# Designing a nanobody against a NUMOD4 domain-containing protein

The target is the NUMOD4 domain-containing protein from *Klebsiella oxytoca*, possibly one domain of it: MTDEIWLEIEGFEGRYEISNFGRVRSVGRFVNMMRRNGIIGKKWKKEKILKTHTWGAPYPGIVLLSDDMKRHRKAIHQLVAKAFLPNPMGYLIVDHIDSNSHNARVDNLRWCTAGQNIEFAYQSGNRKLGKEHHFAKLPRNESGFCQKE

The starting nanobody, numbered sequentially along the chain: QVQLVETGGGLVQAGGSLRLSCAASGRAVSDINIAWFRQAPGTEREFVALILLIGAIKYADSVKGRFVISRDNDKNMAYLQMNSLKSEDTAIYYCGASKSTDMPYYKRTSLFDYWGQGTQVTVSS

Predicted starting complex, target first:
């Protein structure tokens, strides 16, 4: 059995964490609360596994609150990949290896280029963009070039 | 239960390279989280690099692109390849380990229960 590992979410440190299983939790912490007499007290807010939603998307997502109380919609598979998968090539697409977009476990995710972006570059007539030799050496999948692993 | 021994420290000129090794015993390196920290005189231990038991890797911003953490499961070793060394990299380097799955604050020494003795790295101009 693979152990569940929790890491901080960039930009939400001290508030939310992401696991390699695709779960998000709120961090246990003390929060300030205003009492009726005007004195600021402290209340323990316990750790909680948060519910995910699709909102009509093909993959699960969640709303996270930043320190300035703004709401941020995040795709779970993006949070997992950013926390756990190296991305030295700076790819933008997170692909589901088993094609099940609800499976956001890290071992089902990989960073990829968009196949359309590569095809668009070829169709634009820029023969020096990703010369044949260079692209022929990159791994490929249905979504374009992907990092191995 | 986990014992860690660092080797590979020494004196090196700026711009040079050095590889540190961390020999682990008592547990397989594939079952523990292993980190490198460093401490210059008059400072606290500072996070350098981490390899999680599941293989995910993290680096401090100051070493990204210059340092590479790795492990060899057959030899039960972890390594820190240090390239393009600078004088500010001078420190005692420590290998730390944790069996915990709760690693959100991996930059803090308190998450690591096992430590080696340290190995000195000195970068001269």
């Amino acid at each position: 059995m693979t152990d569940e590992i929790w890491l901080e979410i960039e930009g939400f440190e001290g508030r939310y964490e992401i696991s390699n299983f695709g779960r998000v939790r709120s961090v246990g912490r003390f929060v300030n609360m205003m009492r009726r007499n005007g004195i600021i007290g402290k209340k323990w807010k316990k750790e909680k596994i948060l519910k995910t939603h699709t909102w009509g998307a093909p993959y699960p997502g969640i709303v996270l609150l930043s320190d300035d109380m703004k709401r941020h919609r995040k795709a779970i598979h993006q949070l997992v990949a950013k926390a756990f998968l190296p991305n030295p090539m700076g790819y933008l697409i997170v692909d589901h290896i088993d094609s099940n977009s609800h499976n956001a476990r890290v071992d089902n995710l990989r960073w990829c280029t968009a196949g359309q972006n590569i095809e668009f570059a070829y169709q634009s007539g820029n023969r020096k963009l990703g010369k044949e030799h260079h692209f022929a050496k990159l791994p490929r999948n249905e979504s374009g070039f992907c990092q191995k692993e | 239960q986990v014992q860690l021994v660092e080797t590979g420290g020494g004196l090196v000129q700026a711009g040079g390279s050095l590889r540190l090794s961390c020999a682990a015993s008592g547990r397989a390196v594939s079952d523990i989280n292993i980190a490198w920290f460093r401490q210059a005189p008059g400072t606290e231990r500072e996070f350098v690099a981490l390899i999680l038991l599941i293989g995910a890797i993290k680096y401090a911003d100051s070493v990204k692109g210059r340092f590479v953490i790795s492990r060899d499961n057959d030899k039960n070793m972890a390594y820190l390849q240090m390239n393009s060394l600078k004088s500010e990299d001078t420190a005692i380097y420590y290998c730390g380990a944790s069996k915990s799955t709760d690693m959100p604050y991996y930059k803090r020494t308190s998450l690591f229960d096992y430590w080696g003795q340290g190995t000195q790295v000195t970068v001269s101009s």

Every effect described here rests on how a structure prediction model scores the interface, so structures and outcomes alike are computed, not measured.

## Alanine 56 to tyrosine

What happens when a small residue in the nanobody's second binding loop, CDR2, becomes a large aromatic one, by mutating alanine 56 to tyrosine?

The variant is strongly disfavored by the calculation, and the parent sequence stays as it was. In the parent, the binder's Ala56 makes a small nonpolar contact with the target's Phe84. With tyrosine, the model no longer settles on a reliable placement of the nanobody, so the new side chain's contacts cannot be read. A likely reason is size: tyrosine is far bulkier than alanine, and this version of the interface may not have room for it.

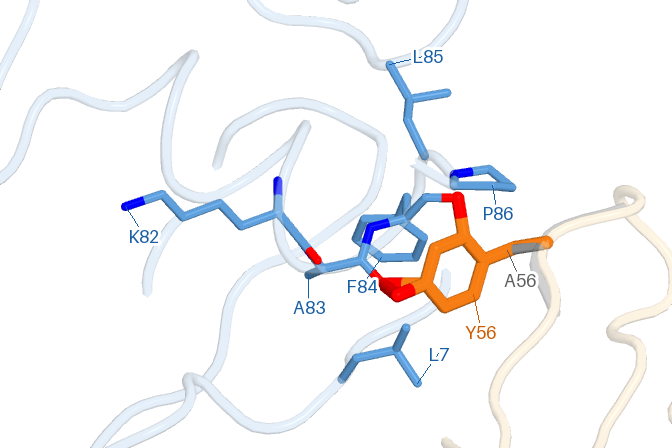
Alanine 56 to tyrosine, with the old side chain in gray, the new one in orange and the target's Leu7, Lys82, Ala83, Phe84, Leu85 and Pro86 in blue. Here and below, any dashes link polar atoms that lie close in one sampled model; only those that persist from model to model count as bonds in the text.

## Aspartate 102 to serine

Does the third loop, CDR3, need its negative charge at position 102, or will a small polar residue do? The mutation is aspartate 102 to serine.

This variant is predicted to bind worse, so aspartate stays. The binder's Asp102 forms a salt bridge with the target's Arg25. Serine carries no charge and cannot replace that attraction, which probably accounts for the loss. The variant's own pose is uncertain, so whatever serine touches instead remains unknown.

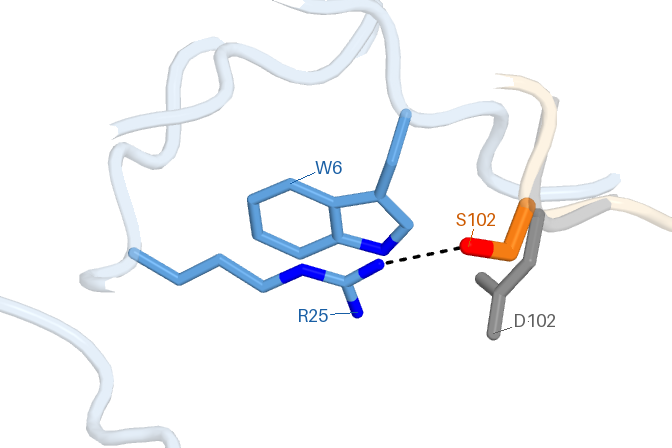
Aspartate 102 to serine, shown with the target's Trp6 and Arg25.

## Tyrosine 105 to lysine

Further along CDR3, what does a positive charge do in place of an aromatic ring, when tyrosine 105 becomes lysine?

The mutation is expected to enhance affinity, and it is carried forward into the parent sequence. Tyr105 had only marginal contact with the target's Glu8, Gly14 and Glu17. Lys105 forms a salt bridge with Glu8, a natural match of opposite charges on a patch that holds two glutamates. Neighboring binder residues also gain contacts in the model: Leu53 with the target's Asp3, Met103 with Ile5, and Pro104 with Leu7.

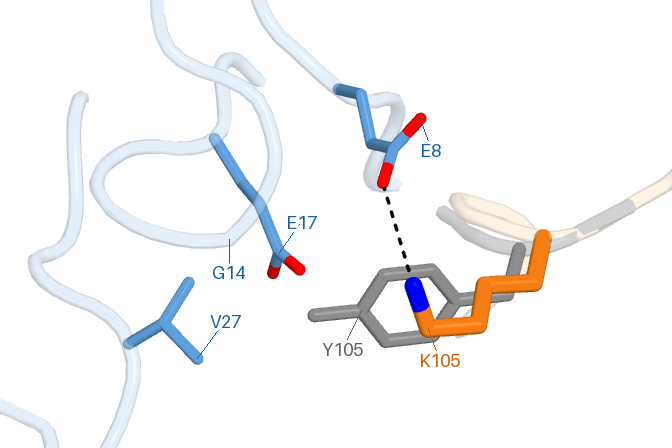
Tyrosine 105 to lysine, shown with the target's Glu8, Gly14, Glu17 and Val27.

## Proline 104 to alanine

With Lys105 in place, what if the residue just before it loses its rigid ring, through proline 104 to alanine?

The calculation favors this variant, and alanine 104 joins the parent sequence. Pro104 rested against the target's Leu7, Glu8 and Glu17. Ala104 keeps all three contacts and adds a hydrogen bond between its own backbone and the backbone of the target's Trp6. Proline's ring restricts the backbone, so removing it may be what lets the loop make this bond.

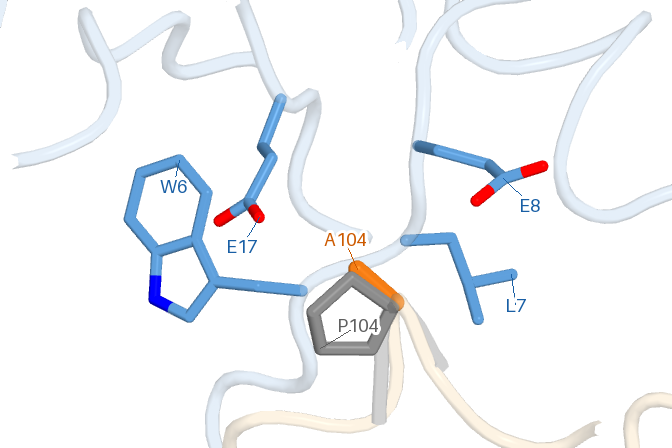
Proline 104 to alanine, shown with the target's Trp6, Leu7, Glu8 and Glu17.

## Leucine 52 to asparagine, isoleucine 57 to threonine, threonine 101 to valine

Can three positions change character at once? Here leucine 52 becomes asparagine and isoleucine 57 becomes threonine, both in CDR2, while threonine 101 in CDR3 becomes valine.

Together they are predicted to bind much worse, and none is kept. In the parent, Leu52 packs against the target's Ile5, Leu7 and Phe84. Thr101 touches Asp3 and Ile5 and shares a backbone hydrogen bond with Trp6, while Ile57 has no lasting contact. The variant yields no trustworthy pose to compare. Placing polar asparagine among nonpolar target residues is a plausible cost, but the three effects cannot be separated.

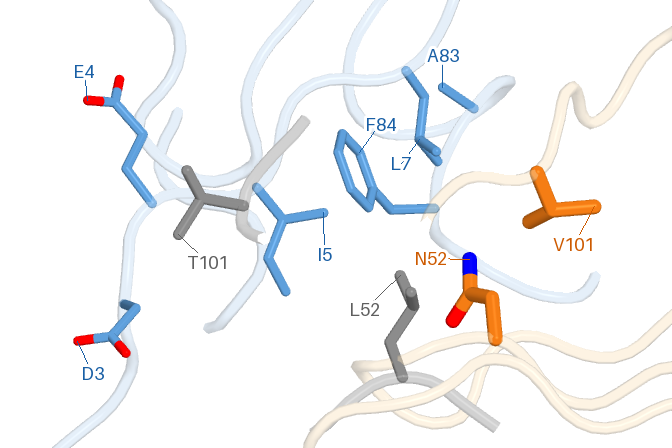
Leucine 52 to asparagine and threonine 101 to valine, shown with the target's Asp3, Glu4, Ile5, Leu7, Ala83 and Phe84.

## Alanine 104 to phenylalanine

If alanine suits position 104, would a large aromatic side chain there gain more surface? The test is alanine 104 to phenylalanine.

It is strongly disfavored by the calculation, and alanine remains. The parent's Ala104 lies against the target's Leu7, Glu8 and Glu17 while its backbone bonds to that of Trp6. With phenylalanine the binding pose becomes unreliable, so it is unclear which of these contacts survive. The bulk of the ring, in a spot where alanine already touches three residues, is the simplest explanation.

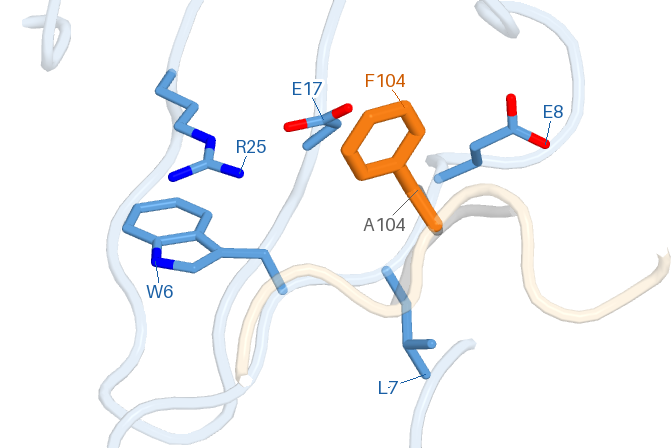
Alanine 104 to phenylalanine, shown with the target's Trp6, Leu7, Glu8, Glu17 and Arg25.

## Tyrosine 106 to valine

How much does the aromatic ring at the CDR3 position 106 matter, if tyrosine 106 is cut back to valine?

A great deal, it seems: the variant is expected to reduce affinity sharply, and tyrosine is retained. Tyr106 packs against the target's Leu7, whereas Val106 makes no lasting contact with the target. The binder's Leu52 and Met103 also lose their contacts with the target's Ile5. Valine is probably too small to fill the space the tyrosine occupied.

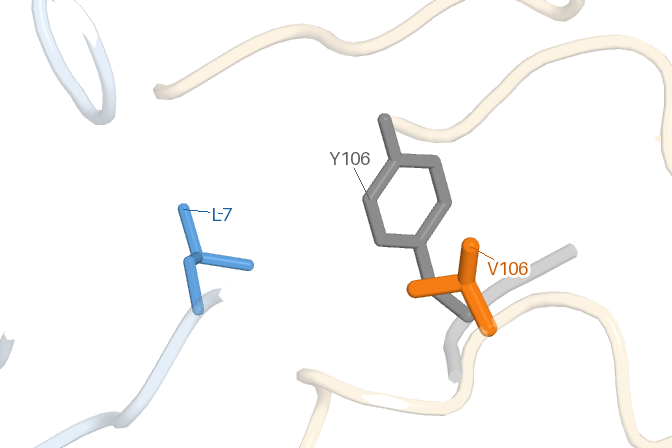
Tyrosine 106 to valine, shown with the target's Leu7.

## Alanine 104 to leucine

Might a flexible nonpolar chain succeed at position 104, with alanine 104 changed to leucine?

This variant too is predicted to bind far worse, and the parent sequence is unchanged. Ala104 has the same contacts at stake: Leu7, Glu8 and Glu17 on the target, plus the backbone bond to Trp6. The leucine version has no dependable pose, so its contacts are unknown. Leucine is not aromatic, yet it fares as badly as phenylalanine, which again points to size.

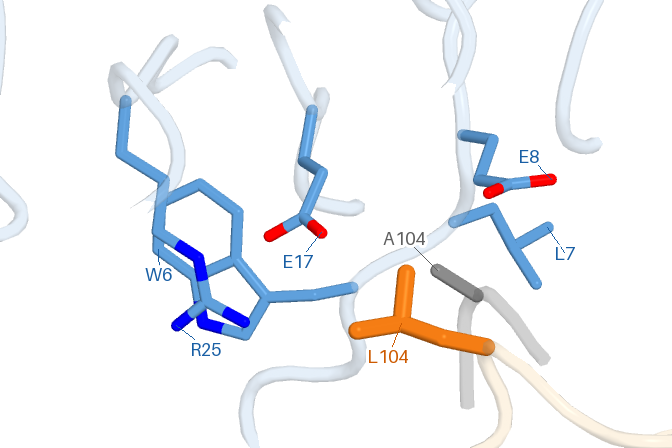
Alanine 104 to leucine, shown with the target's Trp6, Leu7, Glu8, Glu17 and Arg25.

## Alanine 104 to threonine

What about a more modest enlargement that adds a hydroxyl group, alanine 104 to threonine?

The calculation is essentially indifferent, and alanine is kept. Thr104 preserves the backbone hydrogen bond with the target's Trp6 and the contacts with Leu7, Glu8 and Glu17, and it also touches Trp6 with its side chain. That extra contact brings no predicted gain. Threonine is apparently still compact enough to be tolerated here.

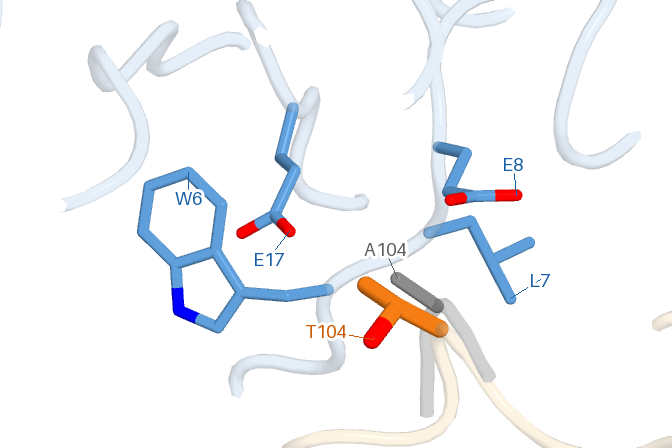
Alanine 104 to threonine, shown with the target's Trp6, Leu7, Glu8 and Glu17.

## Alanine 56 to tyrosine, isoleucine 57 to threonine, threonine 101 to histidine

Does tyrosine at position 56 behave differently in the updated parent sequence and in new company? Alanine 56 becomes tyrosine and isoleucine 57 becomes threonine in CDR2, while threonine 101 becomes histidine in CDR3.

The combination is predicted to bind better, and all three mutations are carried forward. Ala56 touched the target's Phe84; Tyr56 instead packs against Leu85 and Val106, giving its ring nonpolar neighbors. Thr57 makes only slight contact with Phe84 and Pro86, where Ile57 had nothing lasting. His101 keeps what Thr101 had: contacts with Asp3 and Ile5 and the backbone bond with Trp6. The new tyrosine contacts may help, but no variant isolates them, nor shows why tyrosine is accepted now and was not before.

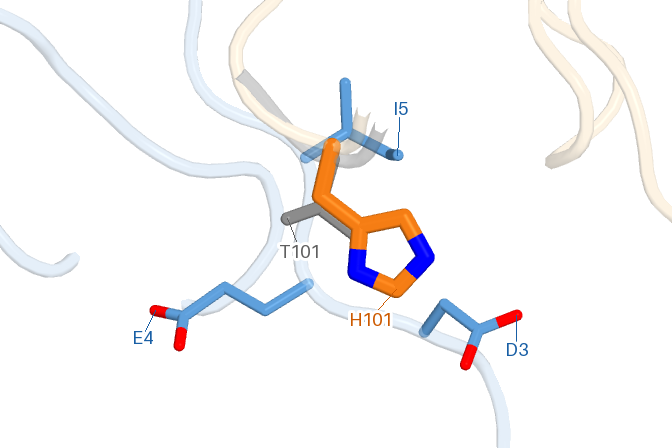
Threonine 101 to histidine, shown with the target's Asp3, Glu4 and Ile5.

## Leucine 52 to tyrosine

Could an aromatic residue also serve at position 52 in CDR2, with leucine 52 changed to tyrosine?

The variant is strongly disfavored by the calculation, and leucine stays. In the current parent, Leu52 packs against the target's Ile5 and Phe84. No credible pose emerges with tyrosine, so its replacement contacts cannot be described. Tyrosine is larger and more polar than leucine, and either property could be unwelcome beside these nonpolar residues.

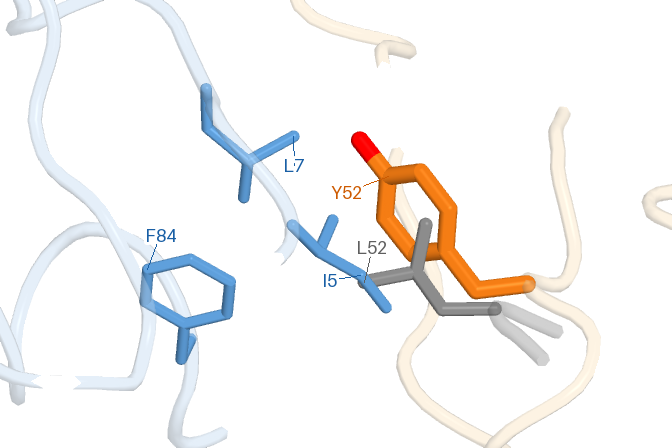
Leucine 52 to tyrosine, shown with the target's Ile5, Leu7 and Phe84.

## Isoleucine 54 to threonine, tyrosine 56 to leucine, histidine 101 to lysine

What follows when isoleucine 54 becomes threonine and tyrosine 56 becomes leucine in CDR2, together with histidine 101 to lysine in CDR3?

The trio is expected to reduce affinity severely, and the parent sequence stands. Ile54 packed on the target's Ile5, Asn20 and Phe84; Thr54 only grazes Thr2, Ile5 and Asn20. Leu56 trades Leu85 and Val106 for Phe84, Leu85 and Pro86, and Lys101 retains all the contacts of His101. Elsewhere, the binder's Leu53 loses Asp3 and Tyr106 loses Leu7. The weaker grip of smaller, more polar Thr54 may contribute, though the mutations were not tested apart.

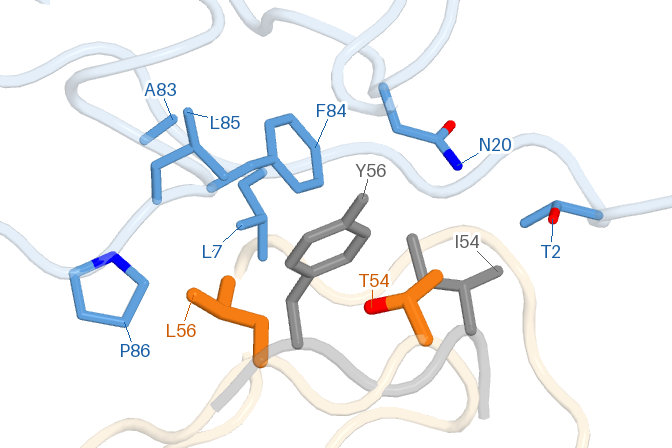
Tyrosine 56 to leucine and isoleucine 54 to threonine, shown with the target's Thr2, Leu7, Asn20, Ala83, Phe84, Leu85 and Pro86.

## Tyrosine 56 to lysine

Taken alone, can position 56 exchange its ring for a charged chain, tyrosine 56 to lysine?

It is predicted to bind far worse, so tyrosine holds its place. Tyr56 packs against the target's Leu85 and Val106. Lys56 has only faint contact with Phe84, Leu85 and Glu149, and no salt bridge with that glutamate appears. A charged side chain is a poor substitute for an aromatic one beside nonpolar residues, which fits the result.

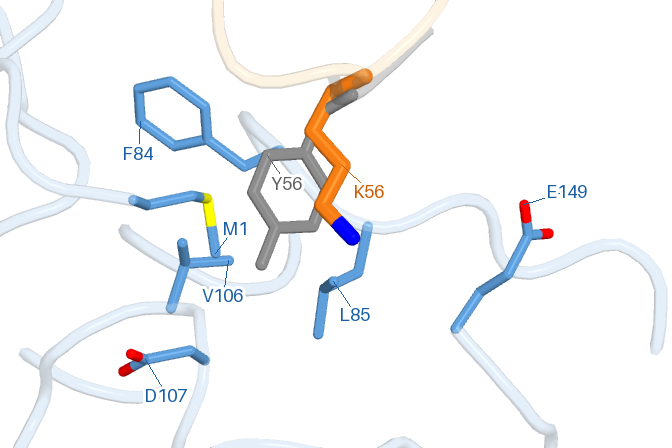
Tyrosine 56 to lysine, shown with the target's Met1, Phe84, Leu85, Val106, Asp107 and Glu149.

## Leucine 53 to isoleucine, threonine 57 to phenylalanine, alanine 104 to asparagine

Can a new hydrogen bond pay for changes elsewhere? In CDR2, leucine 53 becomes isoleucine and threonine 57 becomes phenylalanine; in CDR3, alanine 104 becomes asparagine.

The calculation strongly disfavors the set, and none is adopted. Asn104 keeps the backbone bond with the target's Trp6 and gains a hydrogen bond to Glu17, but no longer packs on Leu7 or Glu8. Ile53 has only weak contact with Asp3 and Ile5, where Leu53 packed firmly. Phe57 finds no lasting contact, and Thr57 had little. The lost packing may outweigh the added bond, but the blame cannot be divided.

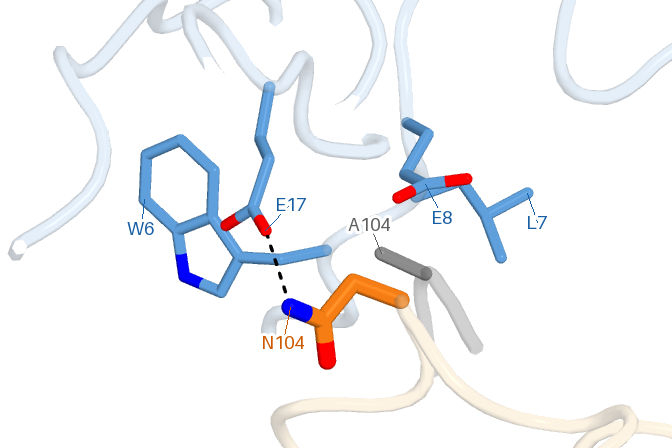
Alanine 104 to asparagine, shown with the target's Trp6, Leu7, Glu8 and Glu17.

## Leucine 52 to tryptophan, aspartate 102 to valine, tyrosine 106 to methionine

What if three contact positions turn to other nonpolar residues: leucine 52 to tryptophan in CDR2, with aspartate 102 to valine and tyrosine 106 to methionine in CDR3?

The variant is predicted to bind much worse, and the parent sequence is untouched. At stake are Leu52's packing on the target's Ile5 and Phe84, Asp102's salt bridge with Arg25, and Tyr106's contact with Leu7. The model offers no firm pose for the replacements. Valine cannot form the salt bridge, a likely part of the loss, but the other two mutations may matter as much.

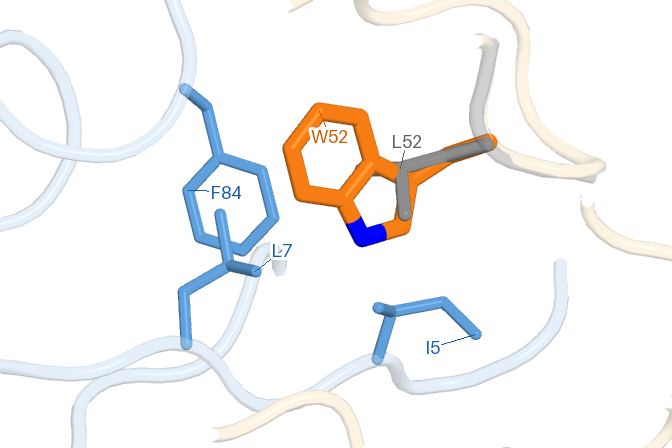
Leucine 52 to tryptophan, with the variant laid onto the earlier design's pose, shown with the target's Ile5, Leu7 and Phe84.

## Tyrosine 56 to tryptophan, lysine 58 to serine, alanine 104 to proline

Can a larger ring at position 56 work alongside a shorter side chain at 58 and a return to proline at 104? The mutations are tyrosine 56 to tryptophan and lysine 58 to serine in CDR2, and alanine 104 to proline in CDR3.

Together they are expected to lower affinity greatly, and all three are left out. The parent has Tyr56 on the target's Leu85 and Val106, and Lys58 hydrogen-bonding through its side chain to the backbone of Ala83. Ala104 contributes its backbone bond to Trp6 and contacts with Leu7, Glu8 and Glu17. The variant's pose is too uncertain to show which are lost. Serine's shorter side chain may fail to reach Ala83, but the individual effects stay hidden.

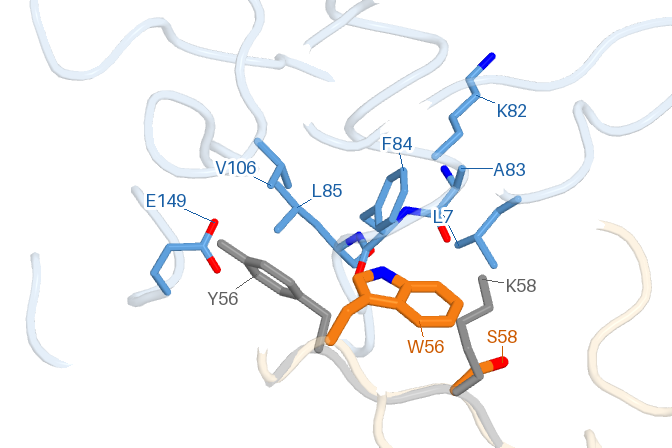
Tyrosine 56 to tryptophan and lysine 58 to serine, with the variant laid onto the earlier design's pose, shown with the target's Leu7, Lys82, Ala83, Phe84, Leu85, Val106 and Glu149.

## The overall best design

Which sequence comes out ahead? It is the parent sequence carrying tyrosine 56, threonine 57, histidine 101, alanine 104 and lysine 105, and the calculation strongly favors it over the starting nanobody.

The best design: QVQLVETGGGLVQAGGSLRLSCAASGRAVSDINIAWFRQAPGTEREFVALILLIGYTKYADSVKGRFVISRDNDKNMAYLQMNSLKSEDTAIYYCGASKSHDMAKYKRTSLFDYWGQGTQVTVSS

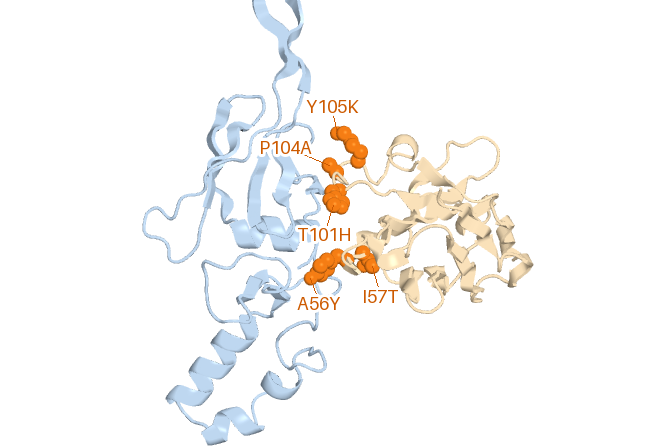
The whole final complex, with the target in pale blue, the binder in pale orange and the side chains that differ from the start as orange spheres.

## What this target wants from a binder

Which positions carry the modelled interface, and what does each need?

In CDR2, the predictions favor leucine at 52, against the target's Ile5 and Phe84; tyrosine fails there alone, and asparagine and tryptophan fail in combinations. Leu53 and Ile54 add nonpolar contacts, though their replacements were tested only in groups. Tyrosine at 56 suits Leu85 and Val106 in the final sequence, where lysine is clearly worse, but the same tyrosine fails alone in the starting one. Lys58 supplies a hydrogen bond to Ala83's backbone and is best kept, with its separate importance untested.

In CDR3, a negative charge at 102 answers Arg25, and a positive one at 105 answers Glu8. Position 104 calls for a compact residue: alanine and threonine are about equal, while phenylalanine and leucine are far worse. Tyrosine at 106 covers Leu7, and valine is too little. Position 101 accepts threonine or histidine in favored designs, both keeping the backbone bond with Trp6.

What should be avoided? Bulk at 104, loss of charge at 102, and lysine at 56 are the clearest warnings. A new contact is also no guarantee of a better prediction, as threonine 104 shows, and a mutation that fails in one parent sequence may deserve another look in a later one.